# Editing an antibody against an Anoxybacillus iron-sulfur cluster biosynthesis family protein

Target sequence: MIITNEAKEALKEILKEYGKTGIRFSAADNTPVALSLDAPEATDRVEIINGIQVAMDEQALVLLEQVTLDVEETEEGLQLVLVGG

Starting antibody Fv, numbered sequentially along each chain: VH: QVQLQESGPGLVKPSETLSLTCTVSGFSIRGSYWSWIRQPPGKGLEWIGYIHSSGSTNFHSPLKSRVTISVDTSKNQFSLKLSSVTAADTAVYYCAKIGFRRYIGLPPANYFDYWGQGTLVTVSS VL: DIQMTQSPSSLSASVGDRVTITCRASENIGYTLAWYQQKQGKAPKLLLYAVDKLADGVPSRFSGSGSGTDYTLTISSLQPEDFATYFCQHSDYGTFTFGQGTKLEIK

The predicted pose of the binder on its target:
């Protein structure tokens, strides 16, 4: 997984606003990968990616191998986006 | 750089199994979704199914009972088997790579960013 | 099942014309739409994804717009190499649906 510099800056603001230390990716029933600000679970892989603490459950680790977390400015403000490819 | 190449028999007899392999070069098959699509001569595109390199699959519902898709990460290949073929299965078969863009909180927008050149498979006695 | 209906089925236009092709979804699909160009005897090529994002190497004369159920592909100044069939495509959670295609002939 890659986190762009733009996404890193947006995440730092989000984490400060909500008083959190990192992000967590997990596989969900209806979506292959979900993003939350939850604390790591005991079985998660925890890595620092571009200065951001990232927790991934076993399924998310596999699914995010070729995925970039980026940010895009929209009419409603900055939005985080996953780009696979 | 990313290249996909279909290979396999161009002629298959009715009631037999159509079998194709897609060889991926310039890119590792791991960590991505890979798809088969077909196009009957002079007609539109029909999605067959996909596989993630982890083994997760999904198929076009009308074809599901006849379709198997598999991946061989050591050979950087994925394959299609379509059983019990009829003349209606005559088509150009494409392999493709699935890309996506997903805003957090929204559904993913999935698309085929790289395609093989296609191979015609004719079902005839 | 989401159905994708393209309009028109075919059209002829002159070099330099502005061309618009439409795609209508049977329900709201948001941004989950892509466009492909297919020249005769060739594989489809991705033109646009997520409604309005240009794929790599696609000329800026191609643009996309739309929301809800109605989407458009626009070629701002038609070139001879734009003779092709164009397909729209929807996919969000694991299934893929193509429109029936629009054949563009250059006069």
């Amino acid at each position: 997984m890659i986190i762009t510099n733009e996404a890193k800056e947006a995440l730092k603001e989000i984490l400060k606003e909500y008083g959190k230390t990192g992000i967590r990716f997990s596989a969900a029933d209806n979506t292959p990968v979900a993003l939350s600000l939850d604390a790591p679970e005991a079985t998660d892989r925890v890595e620092i990616i571009n200065g951001i603490q990232v927790a991934m459950d076993e399924q998310a680790l596999v699914l995010l191998e070729q995925v970039t977390l980026d940010v895009e400015e929209t009419e409603e403000g900055l939005q985080l986006v996953l780009v696979g490819g | 750089q990313v290249q996909l190449q279909e290979s396999g028999p161009g002629l298959v007899k009715p009631s037999e199994t159509l079998s194709l392999t897609c060889t991926v070069s310039g890119f590792s098959i791991r960590g991505s979704y890979w798809s088969w699509i077909r196009q009957p001569p002079g007609k539109g595109l029909e999605w067959i199914g996909y596989i993630h390199s982890s083994g997760s699959t999904n198929f076009h519902s009308p074809l599901k009972s006849r379709v198997t898709i598999s991946v061989d990460t050591s050979k950087n290949q994925f394959s299609l088997k379509l059983s019990s073929v009829t003349a209606a299965d005559t088509a150009v078969y494409y392999c493709a790579k699935i890309g996506f863009r997903r805003y957090i909180g929204l559904p993913p927008a999935n698309y085929f960013d790289y395609w093989g050149q296609g191979t015609l498979v004719t079902v005839s006695s | 099942d989401i159905q994708m209906t393209q309009s028109p089925s075919s059209l002829s236009a002159s070099v330099g014309d502005r061309v618009t092709i439409t795609c209508r979804a049977s329900e709201n699909i948001g941004y989950t739409l892509a466009w492909y160009q297919q020249k005769q005897g060739k594989a489809p090529k991705l033109l646009l994804y997520a409604v309005d994002k240009l794929a790599d190497g696609v000329p800026s004369r191609f643009s996309g717009s739309g929301s809800g159920t109605d989407y458009t592909l626009t070629i701002s100044s038609l070139q001879p190499e734009d003779f092709a069939t164009y397909f729209c495509q929807h996919s969000d959670y694991g299934t893929f649906t193509f429109g029936q295609g629009t054949k563009l002939e250059i006069k």

All structures and outcomes here come from computational prediction, not from experiments.

## Variant 1: heavy-chain Arg102→Trp

In CDR-H3, Arg102 hydrogen-bonds to the backbone of target Val33 and pairs backbone to backbone with target Leu82. Does Arg102→Trp reduce predicted affinity?

No, it raises it, and this variant becomes the template, the best design so far. Tryptophan keeps the Leu82 pairing and lies against target Thr31, Pro32, Val33 and Leu82, while neighbouring binder residues gain contacts. This largely nonpolar patch probably suits a broad ring better than a charge.

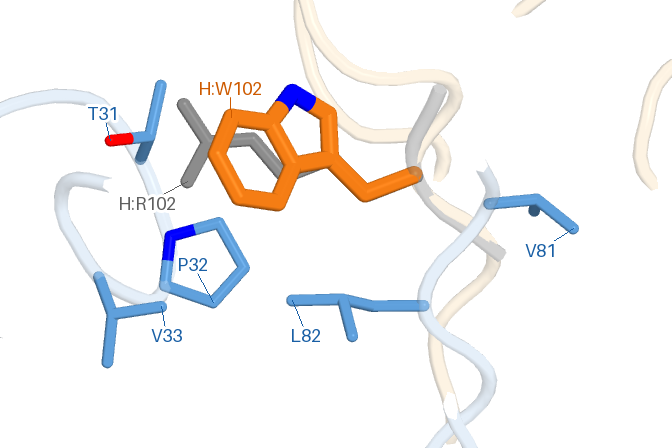
Heavy-chain Arg102→Trp near target Pro32, Val33 and Leu82, with the old side chain gray, the new one orange and target residues blue. Throughout, dashed lines are the polar contacts of just the one model drawn; the text goes by what most predictions agree on, which may be fewer bonds.

## Variant 2: heavy-chain Pro108→Asn

Pro108, also in CDR-H3, rests on target Pro32. How might Pro108→Asn affect complex formation?

Complex formation is predicted to be disfavoured, so the template stands. Asparagine hydrogen-bonds to target Thr31, but the Pro32 contact goes, as does a salt bridge from light-chain Lys53 to target Glu72. Proline's rigid ring may help hold the binder's loop in shape.

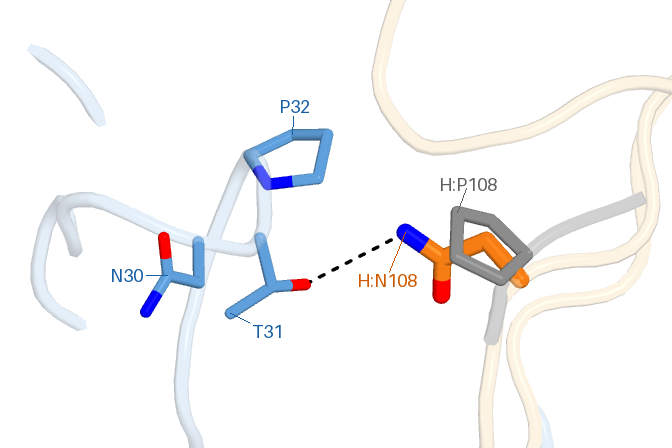
Heavy-chain Pro108→Asn beside target Thr31 and Pro32.

## Variant 3: heavy-chain Ser56→Arg and Arg101→Met

Ser56 in CDR-H2 makes no lasting contact. Arg101 in CDR-H3 forms a salt bridge with target Glu72 and leans on target Val81 and Val83. Is the pair an upgrade?

Yes, a predicted upgrade, and both edits enter the template. Arg56 hydrogen-bonds to the backbone of target Ala28 and Asp29. Met101 gives up the salt bridge but stays against the valines, which plausibly suit its nonpolar side chain. Neither edit can be credited alone.

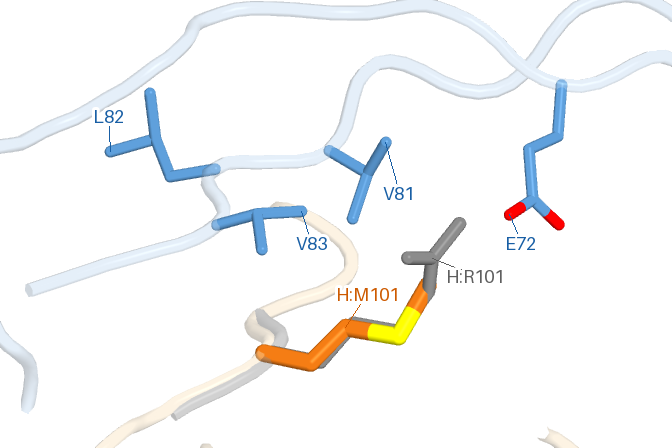
Heavy-chain Arg101→Met near target Glu72, Val81 and Val83.

## Variant 4: heavy-chain Pro108→Asn

In the updated template, Pro108 still touches target Pro32. If it becomes asparagine here, which way would binding move?

Sharply downward, by prediction, so proline stays. Asn108 keeps the Pro32 contact, and small gains appear elsewhere, so the contacts do not explain the drop. Lost loop rigidity remains a possibility.

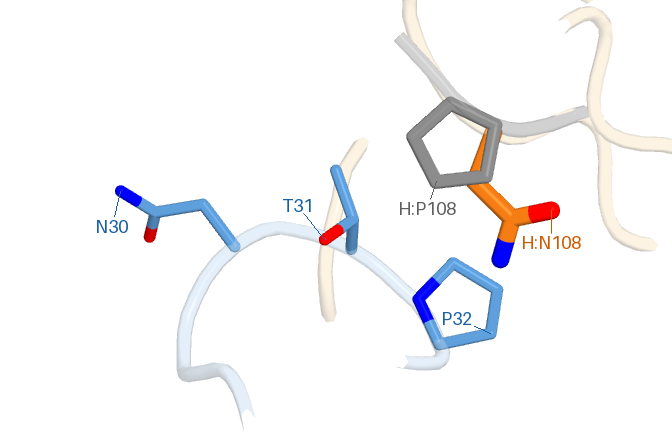
Heavy-chain Pro108→Asn with target Asn30, Thr31 and Pro32.

## Variant 5: light-chain Tyr93→Asp

Tyr93 in CDR-L3 lies against target Asn30. Does Tyr93→Asp reduce predicted affinity?

No, it leaves it about as is, and the template keeps tyrosine. The short aspartate only grazes Asn30, suggesting that tyrosine's contact there contributes little.

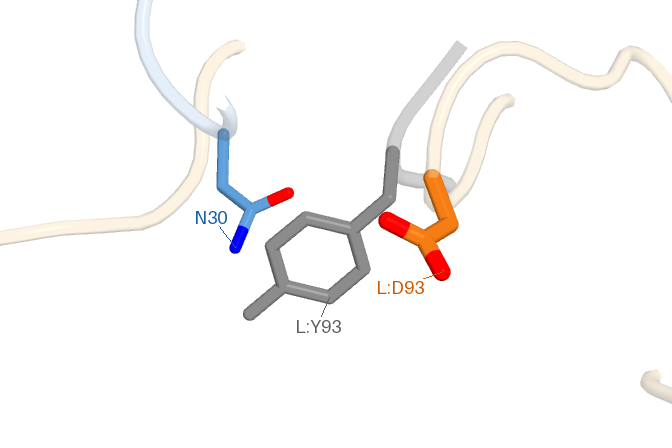
Light-chain Tyr93→Asp beside target Asn30.

## Variant 6: light-chain Tyr93→Trp

This edit gives the same Asn30-facing position a larger ring system. What happens to complex formation?

It is predicted to be favoured, and Trp93 joins the template. Tryptophan spans target Asn30, Thr31 and Pro32, and heavy-chain Pro108 now meets Thr31 too. The benefit probably comes from covering a stretch of target loop that tyrosine leaves open.

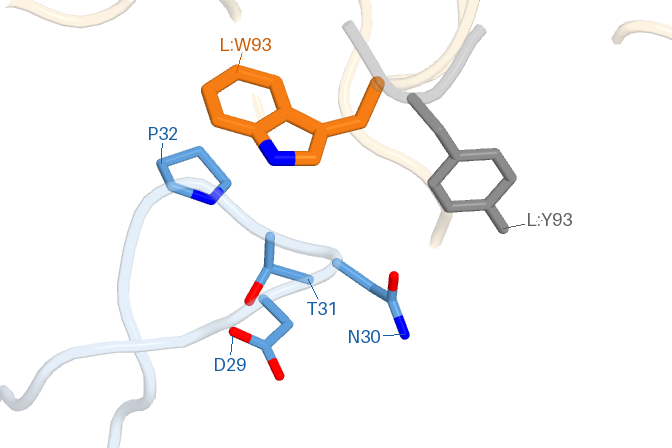
Light-chain Tyr93→Trp along target Asn30, Thr31 and Pro32.

## Variant 7: heavy-chain Phe100→Thr

Phe100 in CDR-H3 nestles among target Pro32, Val67, Leu82 and Gly84, and its backbone hydrogen-bonds to that of Gly84. Is Phe100→Thr an upgrade?

No, it is a large predicted downgrade and is dropped. Only the backbone bond survives at this position, and heavy-chain Arg56, Trp102 and Ile104 also lose contacts. Threonine seems too small and polar to fill this hydrophobic hollow.

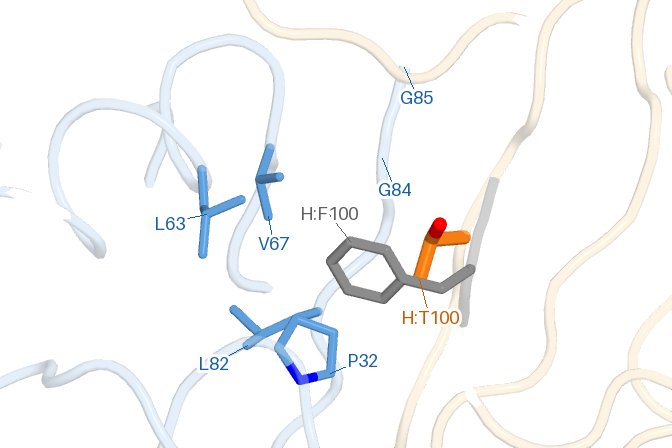
Heavy-chain Phe100→Thr among target Pro32, Val67, Leu82 and Gly84.

## Variant 8: heavy-chain Ser54→Asp and Trp102→Glu

Ser54 in CDR-H2 has no stable hold on the target, whereas Trp102 covers target Thr31, Pro32, Val33 and Leu82. With both made acidic, which way would binding move?

Downward, the prediction says, and neither edit is kept. Asp54 finds no partner. Glu102 retains its Leu82 contacts and hydrogen-bonds to Thr31, but leaves Pro32 and Val33. Lost nonpolar coverage is a likely cause, though the edits are not separated.

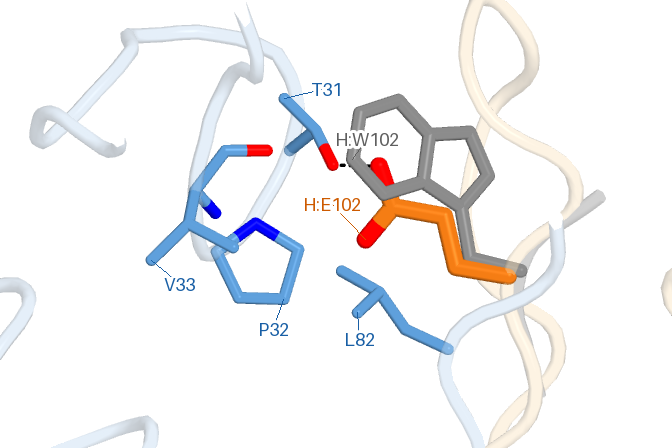
Heavy-chain Trp102→Glu near target Thr31, Pro32, Val33 and Leu82.

## Variant 9: heavy-chain Arg56→Lys

Arg56 hydrogen-bonds to the backbone of target Ala28 and Asp29. Does Arg56→Lys reduce predicted affinity?

No, it stays about level, and arginine remains. Lysine keeps the charge but merely brushes those residues, so the hydrogen bonds appear dispensable.

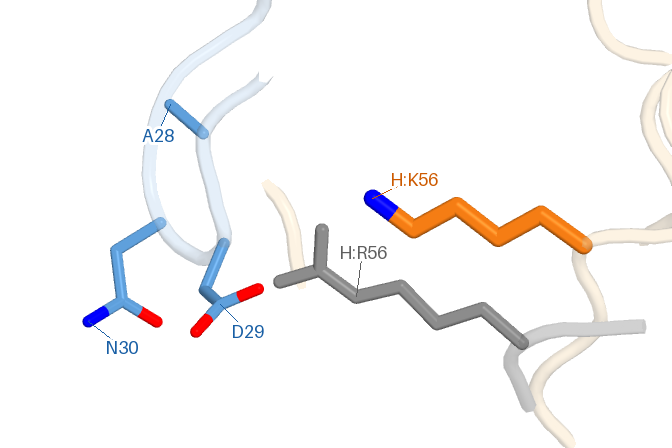
Heavy-chain Arg56→Lys beside target Ala28 and Asp29.

## Variant 10: heavy-chain Phe100→Met

Phe100 fills the space between target Pro32, Val67, Leu82 and Gly84. How might a flexible, nonpolar methionine there affect complex formation?

It is predicted to be strongly disfavoured, so phenylalanine stays. Methionine keeps Pro32, Val67 and the Gly84 backbone bond, but no longer presses against Leu82 or Gly84. Hydrophobicity alone seems insufficient; the ring's flat bulk probably matters.

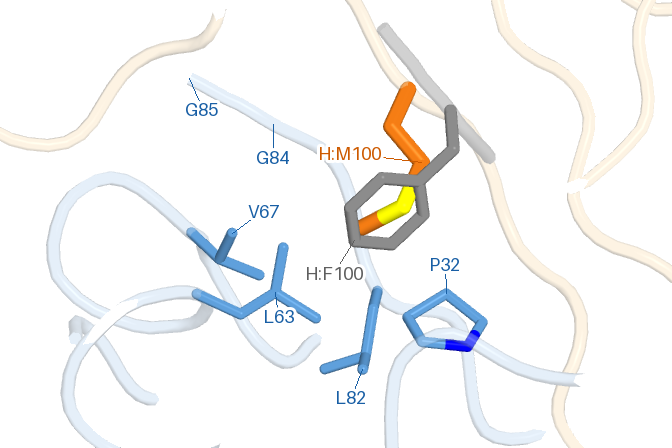
Heavy-chain Phe100→Met among target Pro32, Val67, Leu82 and Gly84.

## Variant 11: light-chain Lys53→Arg

Lys53 in CDR-L2 forms a salt bridge with target Glu72. Is Lys53→Arg an upgrade?

No, more of a predicted sidegrade, leaving the template unchanged. Arginine makes the same bridge, so either positive side chain seems to serve.

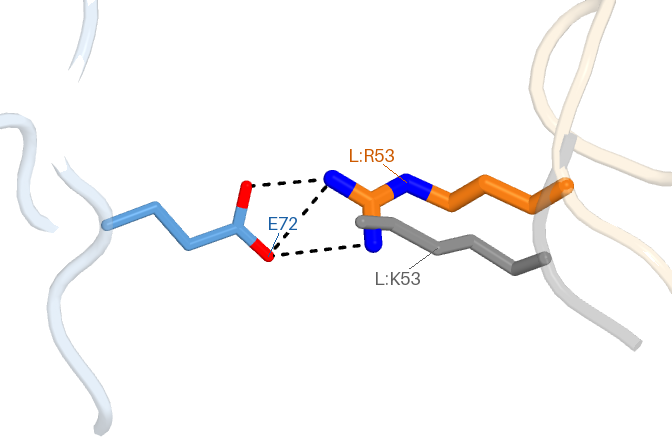
Light-chain Lys53→Arg facing target Glu72.

## Variant 12: heavy-chain Pro108→Ile and light-chain Trp93→Tyr

Pro108 touches target Thr31 and Pro32, and Trp93 covers those residues and Asn30. If the template takes both edits, where would binding go?

Steeply downward in the prediction, and both are discarded. Ile108 keeps only Pro32, Tyr93 scarcely reaches Asn30, and heavy-chain Ile104 loses target Leu35. Variant 6 suggests that removing tryptophan explains part of the fall; isoleucine's share is uncertain.

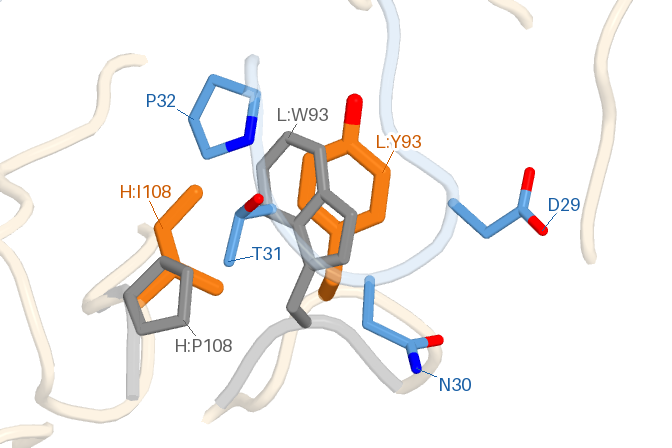
Light-chain Trp93→Tyr and heavy-chain Pro108→Ile near target Asn30, Thr31 and Pro32.

## Variant 13: heavy-chain Arg56→Asn

Arg56 reaches the target backbone at Ala28 and Asp29. Does a shorter, neutral asparagine reduce predicted affinity?

No, it is essentially unchanged, and the template holds. Asn56 makes no sustained contact, so neither charge nor hydrogen bonding seems essential here. This hints that Met101 mattered more in variant 3, although it is never tested alone.

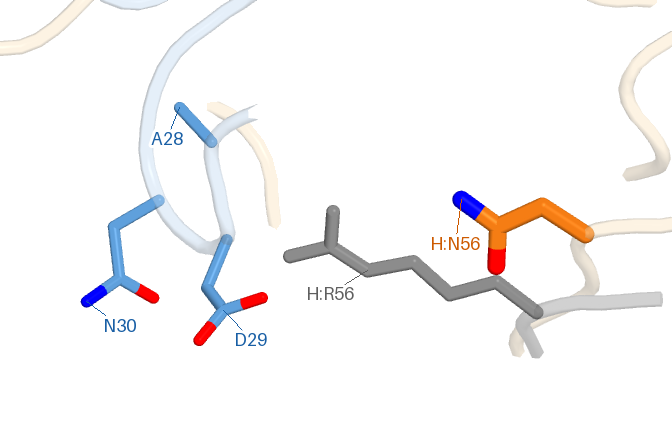
Heavy-chain Arg56→Asn near target Ala28 and Asp29.

## Variant 14: heavy-chain Gly99→Arg and Pro108→Ile

Gly99 in CDR-H3 skims target Gly84 and Gly85, while Pro108 meets target Thr31 and Pro32. What do these edits do to complex formation?

It is predicted to be disfavoured, and neither is carried forward. Arg99 hydrogen-bonds to the Gly85 backbone, and Ile108 preserves proline's contacts. In CDR-H1, however, Ser32 loses its own bond to Gly85, and Phe27 leaves target Gln66. Crowding by arginine or altered loop shape could be responsible.

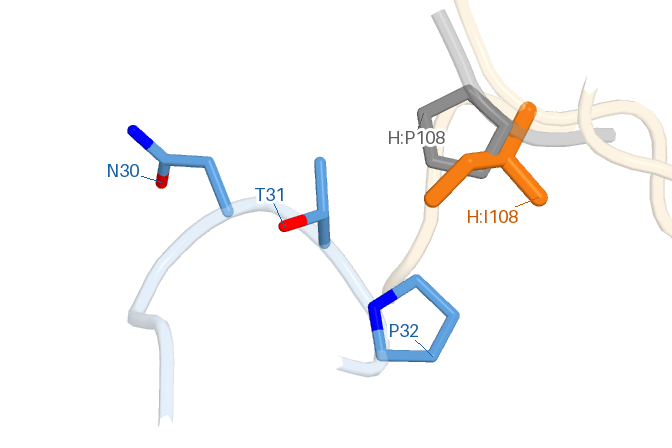
Heavy-chain Pro108→Ile beside target Thr31 and Pro32.

## Variant 15: heavy-chain Phe100→His and Tyr103→Trp

Phe100 occupies the hollow by target Val67 and Leu82. Tyr103 in CDR-H3 hydrogen-bonds to target Glu72 and lies along Glu72, Gln79 and Val81. Are these ring swaps an upgrade?

No, they are a large predicted downgrade and are set aside. The complex cannot be modelled reliably, so new contacts are unknown. Histidine is more polar than phenylalanine, and tryptophan lacks tyrosine's hydroxyl; either could contribute.

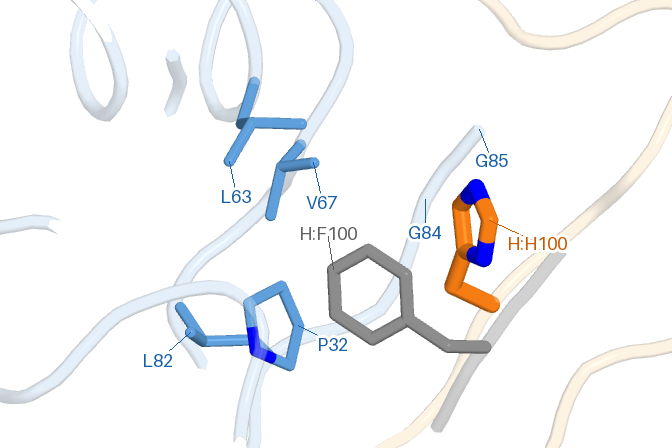
Heavy-chain Phe100→His with target Pro32, Val67, Leu82 and Gly84.

## Variant 16: heavy-chain Phe27→Asp

Phe27 in CDR-H1 rests against target Gln66. With aspartate there, which way would binding move?

Probably nowhere: the prediction stays about flat, and phenylalanine is retained. Asp27 loses the contact, which suggests it is peripheral.

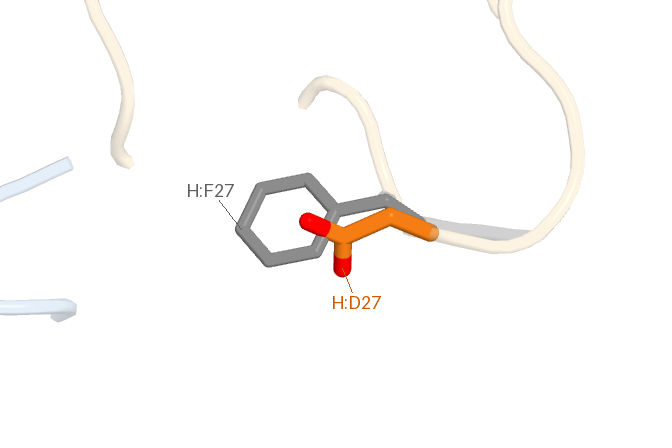
Heavy-chain Phe27→Asp, with the old binder overlaid on the new pose and no target residue near enough to draw.

## The resulting design

The overall best is variant 6, carrying heavy-chain Ser56→Arg, Arg101→Met and Arg102→Trp, plus light-chain Tyr93→Trp. It is predicted to bind far better than the start, with a confidently modelled interface.

Its sequence: VH: QVQLQESGPGLVKPSETLSLTCTVSGFSIRGSYWSWIRQPPGKGLEWIGYIHSSGRTNFHSPLKSRVTISVDTSKNQFSLKLSSVTAADTAVYYCAKIGFMWYIGLPPANYFDYWGQGTLVTVSS VL: DIQMTQSPSSLSASVGDRVTITCRASENIGYTLAWYQQKQGKAPKLLLYAVDKLADGVPSRFSGSGSGTDYTLTISSLQPEDFATYFCQHSDWGTFTFGQGTKLEIK

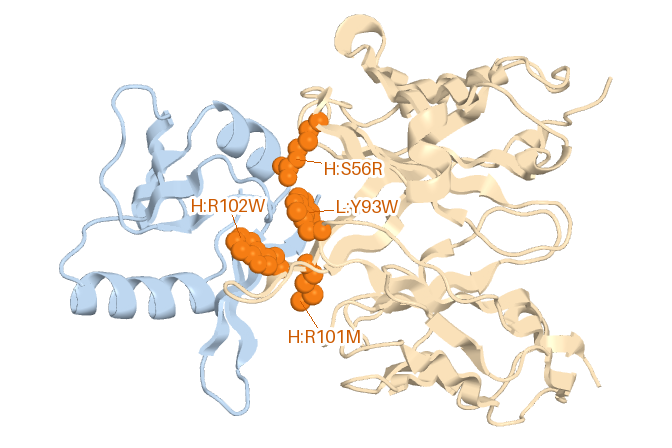
The whole final complex, with the target pale blue, the binder pale orange and side chains that differ from the start as orange spheres.

## What this target wants

The predictions favour a CDR-H3 whose backbone pairs with target Leu80, Leu82 and Gly84 while its side chains cover nonpolar surface. On the heavy chain, they favour Phe100 in the hydrophobic hollow, Trp102 over target Pro32 and Val33, and Pro108 beside Thr31 and Pro32. Met101 sits against target Val81, Tyr103 hydrogen-bonds to Glu72, and Ile104 meets the target's leucines, though none is tested alone.

On the light chain, they favour Trp93 across target Asn30 to Pro32, and accept lysine or arginine at 53 opposite Glu72. Heavy-chain positions 27 and 56 tolerate the replacements tried.

The predictions argue against smaller or more polar residues at heavy-chain 100, charge at 102, and replacing Pro108. Avoid trading close nonpolar fit for a new hydrogen bond.